# Shaping an antibody interface on a PqqD family chaperone

The target was an HPr-rel-A system PqqD family peptide chaperone from an unclassified Sphingobium, and the binder was an antibody Fv.

Target sequence: MTVPTRYRAAPATDLIVRALDDITLIYHRPSSQTHMVASPVPEILDALRTTPLTAPLPEREGPGVGSERSEPPAHATQTPAQILTTLSTHFDLGDPATARPVIAAHLEEMVALGLIHRA

Starting design: VH: EVQLQQSGPELVKPGASVKVSCKASGYTFTSLDMYWVKQSHGKSLEWIGYILDSFGIISYNQKFKGKATLTVDKSSSTAFMHLNSLTSEDSAVYYCARRYTVSIIGYAYWGQGTSVTVSS VL: DIVLTQSPASLAVSLGQRATISCKASQSLLIFGIILLNWYQQKPGQPPKLLIYANSNRFSAIPARFSGSGSGTDFTLNIHPVQEEDAATYYCQQSLSFPRTFGGGTKLEIK

Folding the sequences together gives this model.
């Protein structure tokens, strides 16, 4: 297999998210488009936007760079396998070999909607 | 192609319970989400509730809270709706339903329906 | 709960003509520029079939003779030209609030 595609969330400032029970509305500010989505799309988006609190942040620009209050860290890119692993710590998605291609298909749908980007 | 196959008709007496099954096939499993709808004879459709088992979410229309209980068995790809303390007002056709994709908010996949008749 | 009122309760339309079905919501279904109303067709002995989602989007292989339109509370399903296989009951359904609710239905007959 070739190198797996990596994904990152759109910037948090680009999106307004409103949950309506089993449906979530996501307004994409740059396009002025509103998307209606169901699980697992909101959960995938959250997984891509969330850096685990217990994980150390990588060094940026080397030693001596202080805390940056004016700009948050960029979201890490993830493969479908890494996203599935993250989701599976919180949810029961069944057999990983079966779930991975489904997660990959959802990621491509989310790219088409502008909610995430291929890296 | 996603298919939803429901259990067969039930004829029961008042006070009994029934368990309606809805077996899903033809999809790659990441979530066995299922929506349930009641249709009384000659009447419109009523939303009962839904279960998103992979995400630990179960939600009921308040009208059916205590009447209906929704569960999922992932190993058999089957969703269940348990109806208790049946009365003649529970006589209806019950449907299970699913979305086509995550970005289409309507319900495109429906089971064939399960007729429940409560008679004295 | 959001009440959806459909009219007429039934109508008979000649083959090839236009059928117009109304659905009125007890409150606006508009949020963030999106209208959360769906339309279904149901033939006797069959489950509902999704026709239109989010007011005006035809599902999958639904023929172009079906179209949805409307504002925040007043919605219309149009069927033109009506064909024999269109004899059915039609339901609107809202997805703005839970519980999701359906209209009372409109029975279309071909005369």
């Amino acid at each position: 297999m070739t190198v797996p595609t990596r994904y990152r969330a759109a910037p948090a400032t680009d999106l307004i998210v409103r949950a309506l029970d089993d449906i979530t509305l996501i307004y994409h500010r740059p396009s002025s488009q509103t998307h209606m989505v169901a699980s697992p799309v909101p959960e995938i988006l959250d997984a891509l936007r969330t850096t685990p609190l217990t994980a150390p942040l990588p060094e940026r620009e080397g030693p001596g760079v202080g805390s940056e209050r004016s700009e948050p860290p960029a979201h890490a890119t993830q493969t479908p396998a890494q996203i599935l692993t993250t989701l599976s710590t919180h949810f029961d998605l069944g057999d990983p070999a079966t779930a991975r291609p489904v997660i990959a298909a959802h990621l491509e749908e989310m790219v088409a909607l502008g909610l995430i980007h291929r890296a | 192609e996603v298919q939803l196959q429901q259990s067969g008709p039930e004829l029961v007496k008042p006070g009994a319970s029934v368990k309606v099954s809805c077996k899903a096939s033809g999809y790659t499993f990441t979530s066995l989400d299922m929506y349930w709808v009641k249709q009384s004879h000659g009447k419109s459709l009523e939303w009962i509730g839904y279960i998103l088992d992979s995400f630990g979410i179960i939600s009921y229309n308040q009208k059916f809270k205590g009447k209906a209980t929704l569960t999922v068995d992932k190993s058999s790809s089957t969703a269940f709706m348990h109806l208790n303390s049946l009365t003649s007002e529970d006589s209806a056709v019950y449907y299970c339903a699913r979305r086509y994709t995550v970005s289409i908010i309507g319900y495109a996949y429906w089971g064939q329906g399960t007729s429940v008749t409560v008679s004295s | 709960d959001i009440v959806l009122t459909q009219s007429p309760a039934s109508l008979a339309v000649s083959l090839g003509q236009r059928a117009t079905i109304s659905c009125k919501a007890s409150q606006s279904l508009l949020i963030f520029g999106i209208i959360l109303l769906n339309w279904y067709q149901q033939k006797p002995g069959q489950p509902p079939k999704l026709l239109i989602y989010a007011n005006s989007n035809r599902f999958s292989a639904i023929p172009a003779r079906f179209s949805g339109s409307g504002s925040g509370t007043d919605f219309t399903l149009n069927i033109h030209p009506v064909q024999e296989e269109d004899a059915a009951t039609y339901y609107c359904q809202q997805s703005l609030s839970f519980p999701r609710t359906f209209g009372g239905g409109t029975k279309l007959e071909i005369k």

Numbering is sequential along each chain. Binder residues are marked VH or VL, and all others belong to the target. Structures and outcomes alike came from computational prediction, not measurement.

In the starting design, CDR-L1 lay across the target's strands at Arg18, Leu25, Thr34 and Met36. VH Tyr35, Tyr50, Arg99 and Tyr107 joined VL Arg100 around the loop residue Asp22. CDR-H2 met Ser39, Pro40, Phe91 and Asp92, while CDR-H3 reached Ala38 and the helical residues Val41 and His106.

## Trial 1: VH V102F and VL F98L

With VH V102F/VL F98L, the design ranked about level with the start. VH Phe102 kept valine's backbone hydrogen bond to Ala38 and its packing against Ala38, Val41 and His106. VL Leu98 touched Asp21, as phenylalanine had. The side chains changed size without finding new partners.

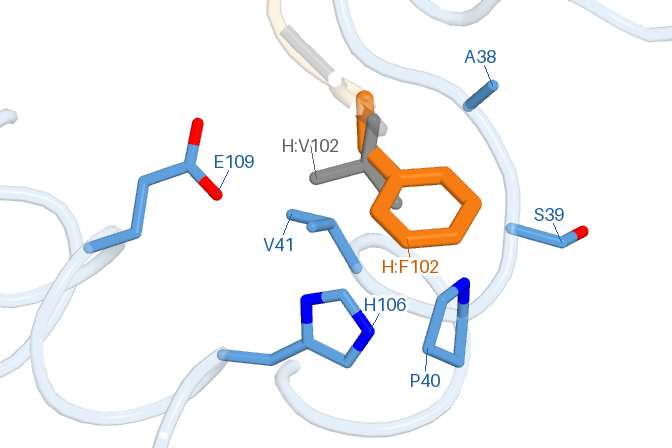
VH V102F near Ala38, Val41 and His106, with the old side chain gray, the new one orange and target residues blue. In every panel, a dashed line is a polar contact in that particular model; the text goes by what most predictions agree on, which may be fewer bonds.

## Trial 2: VH F29L

VH F29L left predicted affinity essentially unchanged. This CDR-H1 phenylalanine had only grazed Leu93 and Ala99, and leucine made no lasting contact, so there was probably little to lose.

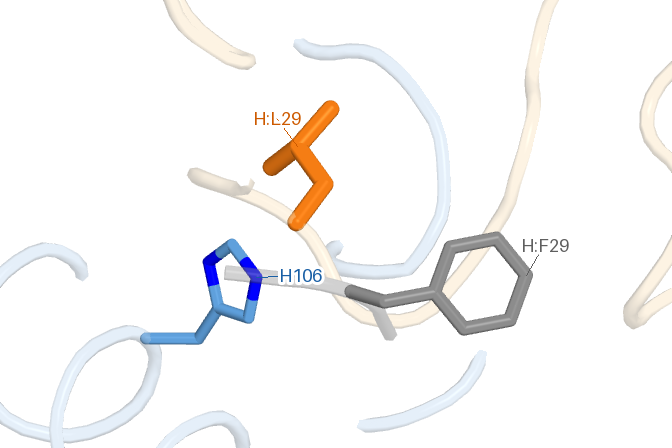
VH F29L and His106, with the old binder overlaid on the new pose.

## Trial 3: VH V102P

The ranking held steady with VH V102P. Proline, which has no amide hydrogen, lost the backbone bond to Ala38 and rested against Val37 and Ala38. New packing elsewhere, including VH Phe55 on Leu93 and VL Phe32 on Tyr27, may have compensated.

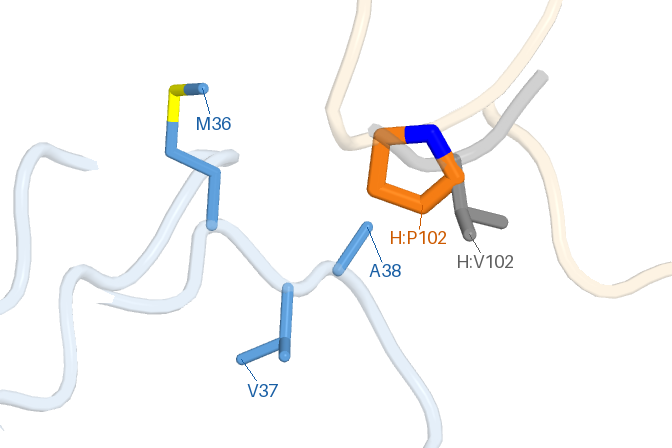
VH V102P beside Met36, Val37 and Ala38, with the old binder overlaid on the new pose.

## Trial 4: VH S54T

VH S54T made no appreciable difference to the ranking. In CDR-H2, threonine preserved the main-chain bond with Asp92 but exchanged serine's additional hydrogen bond to that backbone for packing on Leu93, apparently an even trade.

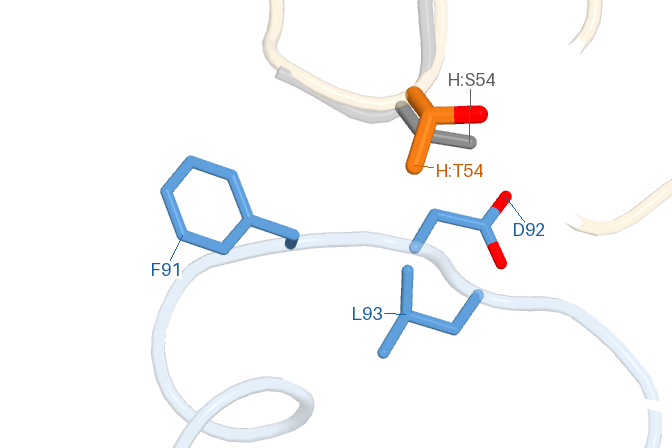
VH S54T beside Phe91, Asp92 and Leu93.

## Trial 5: VL I31E

VL I31E raised predicted affinity and became the best design so far. Isoleucine in CDR-L1 had packed against Arg18, Leu20 and Leu25. Glutamate gave up Leu20, kept the other contacts and formed a salt bridge with Arg18. It probably suited this spot because its methylene groups could still pack while its carboxylate paired with the arginine's charge. VL Phe32 also gained contact with Tyr27.

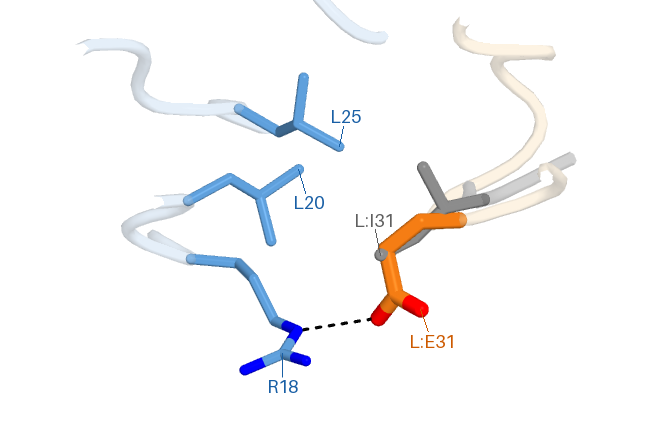
VL I31E with Arg18, Leu20 and Leu25.

## Trial 6: VL I34Y

With VL I34Y, the design ranked far lower and the mutation was dropped. Tyrosine retained isoleucine's packing on Thr34 and Met36 and even added a hydrogen bond to the Thr34 backbone. However, VL Tyr53 and VL Ala54 lost Met36, and VH Lys74 lost a salt bridge with Asp92. The bulky ring may have disturbed how the Fv sat against the strands.

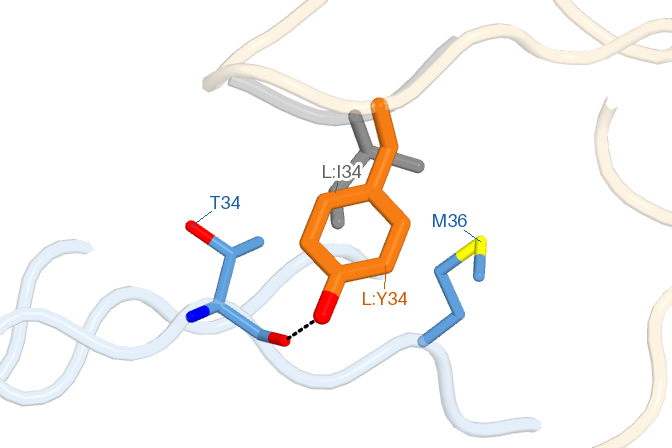
VL I34Y against Thr34 and Met36.

## Trial 7: VL F32R

Predicted affinity was lower with VL F32R, so phenylalanine stayed. Its ring had covered Ile16, Arg18, Leu25, Tyr27 and Thr34. Arginine kept the backbone bond to Thr34 but packed only on Arg18, bringing like charges together. Lost nonpolar burial and repulsion probably both contributed.

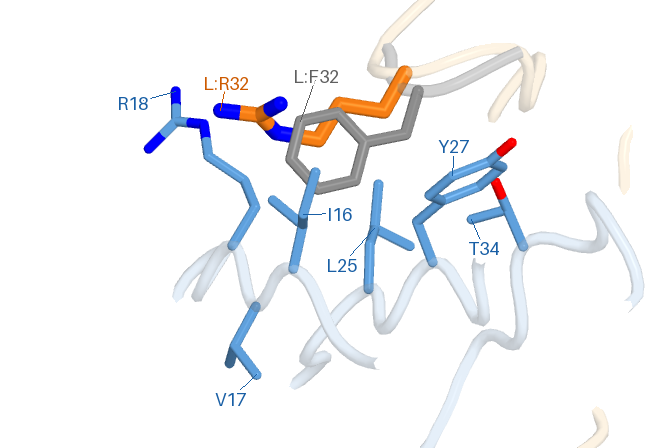
VL F32R among Ile16, Arg18, Leu25, Tyr27 and Thr34.

## Trial 8: VH S103Y

VH S103Y ranked higher than the best design so far and was carried forward alongside VL I31E. Serine in CDR-H3 had merely brushed Met36. Tyrosine reached Val37 and the helical residues Val41, Glu109 and Leu113, while VH Val102 let go of Val41. The ring appeared to fill a largely nonpolar surface beyond serine's reach. Elsewhere, VL Arg100 gained a salt bridge with Asp21.

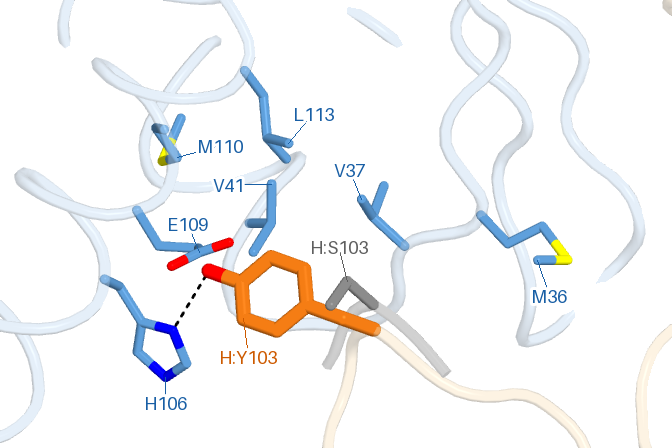
VH S103Y with Val37, Val41, His106, Glu109 and Leu113.

## Trial 9: VH F55Y and VL I34V

The pair VH F55Y/VL I34V gave higher predicted affinity, and both mutations were kept. VH Tyr55 still packed on Ser39, Pro40 and Phe91, but touched Leu93 in place of Glu43. VL Val34 held Thr34 and Met36 and added Leu25, while VL Leu36 regained Met36. These conservative changes may have allowed a closer fit, although neither was tested alone and the credit could not be divided.

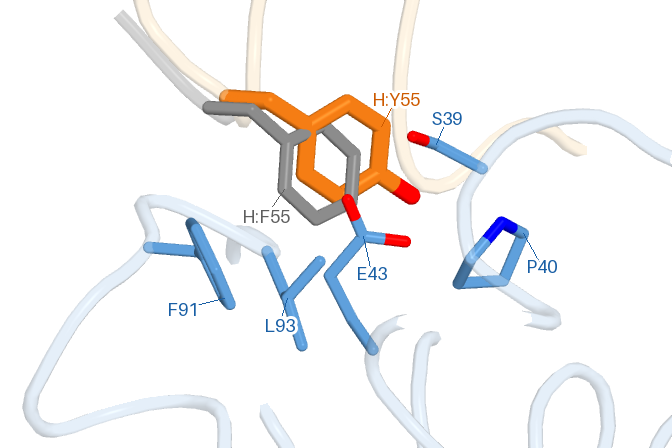
VH F55Y with Ser39, Pro40, Glu43, Phe91 and Leu93.

## Trial 10: VH S54G and VH I57K

VH S54G/I57K ranked about the same as the best design so far and was not adopted. Glycine retained only the main-chain bond with Asp92. VH Ile57 had made no stable contact, whereas lysine hydrogen-bonded to Ser39 and formed a salt bridge with Glu43. The cost of shedding water from these polar groups, or the loss of VL Arg100's bridge to Asp21, may have offset the new bonds.

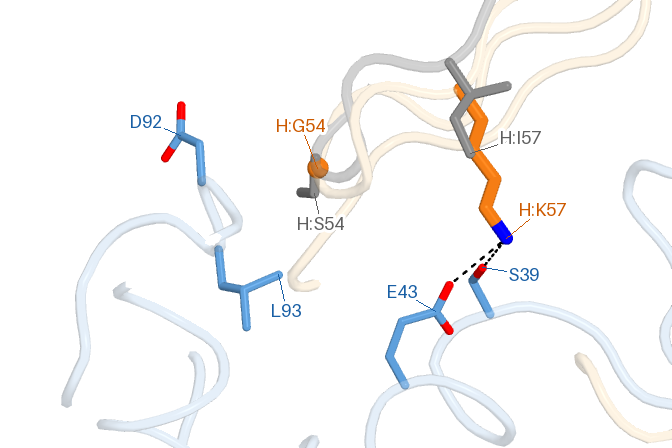
VH S54G/I57K with Ser39, Glu43, Asp92 and Leu93.

## Trial 11: VH V102Y

VH V102Y lowered the ranking and was set aside. The backbone bond to Ala38 survived, but packing moved from Ala38 to Ser39, Pro40 and His106. Size alone was an unlikely explanation, since phenylalanine had been tolerated in trial 1. The hydroxyl, or the ring of VH Tyr103 now next door, may have mattered, but the contacts did not settle this.

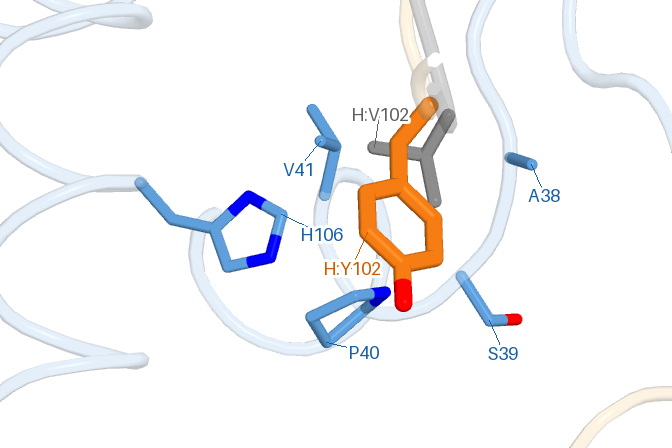
VH V102Y near Ala38, Ser39, Pro40 and His106.

## Trial 12: VH V102A

Predicted affinity stayed about level with VH V102A, and valine was retained. Alanine reproduced both the backbone bond and the packing with Ala38, suggesting that valine's extra methyl groups contributed little here.

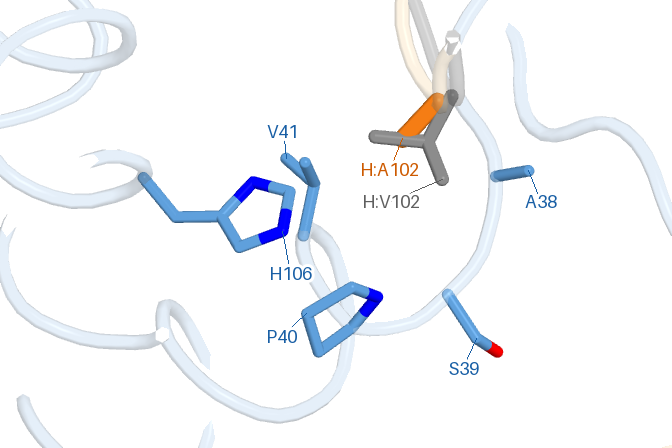
VH V102A near Ala38, Val41 and His106.

## Trial 13: VH S54G

On its own, VH S54G ranked on a par with the best design so far. The main-chain bond with Asp92 persisted, and serine's hydroxyl seemed dispensable. This implied that VH Lys57 had added little in trial 10.

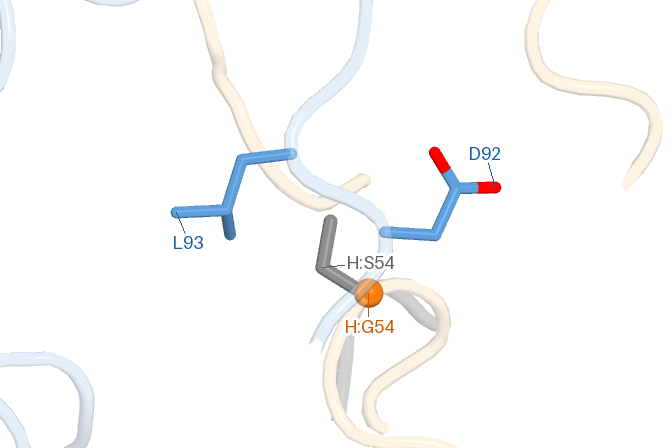
VH S54G beside Asp92 and Leu93.

## Trial 14: VH T28N

VH T28N brought no clear change in rank. Threonine in CDR-H1 had skimmed Thr98 and the target's Val102, and asparagine skimmed only the latter. Asp21 switched partners from VL Arg100 to VH Tyr50, with no evident net effect.

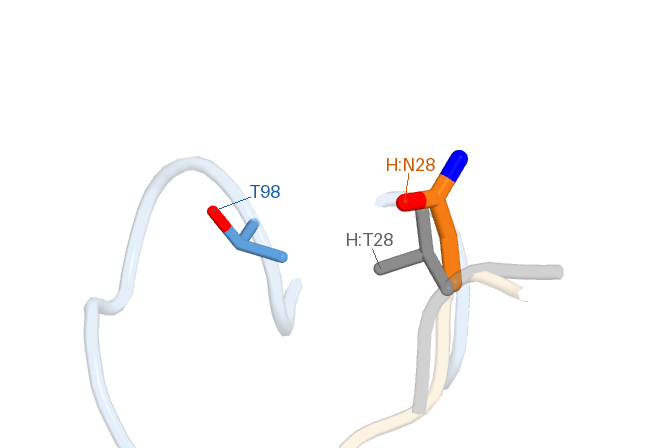
VH T28N near Thr98.

## What the target wants

The best design overall came from trial 9 and carried VH F55Y/S103Y and VL I31E/I34V. It ranked far higher than the start, and its interface was predicted with confidence.

Final design: VH: EVQLQQSGPELVKPGASVKVSCKASGYTFTSLDMYWVKQSHGKSLEWIGYILDSYGIISYNQKFKGKATLTVDKSSSTAFMHLNSLTSEDSAVYYCARRYTVYIIGYAYWGQGTSVTVSS VL: DIVLTQSPASLAVSLGQRATISCKASQSLLEFGVILLNWYQQKPGQPPKLLIYANSNRFSAIPARFSGSGSGTDFTLNIHPVQEEDAATYYCQQSLSFPRTFGGGTKLEIK

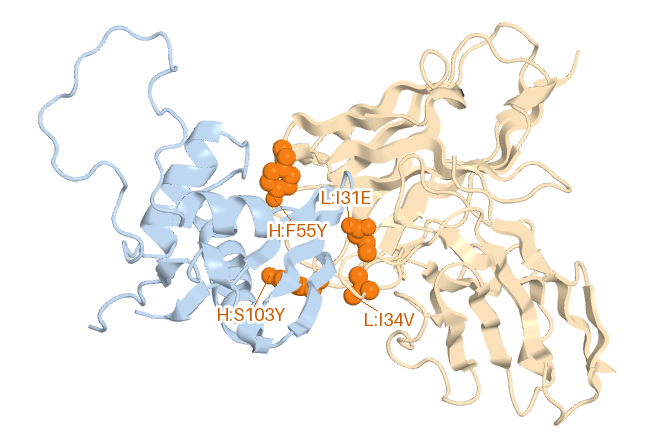
The final complex, with the target pale blue, the binder pale orange and the side chains that differ from the start as orange spheres.

Along the strands, the predictions favored an acidic side chain at VL 31 facing Arg18, an aromatic ring at VL 32 over Ile16, Leu25 and Tyr27, and a compact aliphatic residue at VL 34 against Thr34 and Met36. Toward the helices, they favored tyrosine at VH 103, which in the final model also hydrogen-bonded to His106. An aromatic residue at VH 55 covered Pro40 and Phe91. VH Tyr35 and VL Arg100 still held Asp22, though neither was varied.

VH 54 accepted several small residues and VH 102 several nonpolar ones, while the changes at VH 28, 29 and 57 offered no predicted gain. The choices to avoid were arginine at VL 32, tyrosine at VH 102 beside VH Tyr103 and, above all, tyrosine at VL 34. New polar bonds did not guarantee a higher rank, and the predictions favored them where the surrounding packing was largely preserved.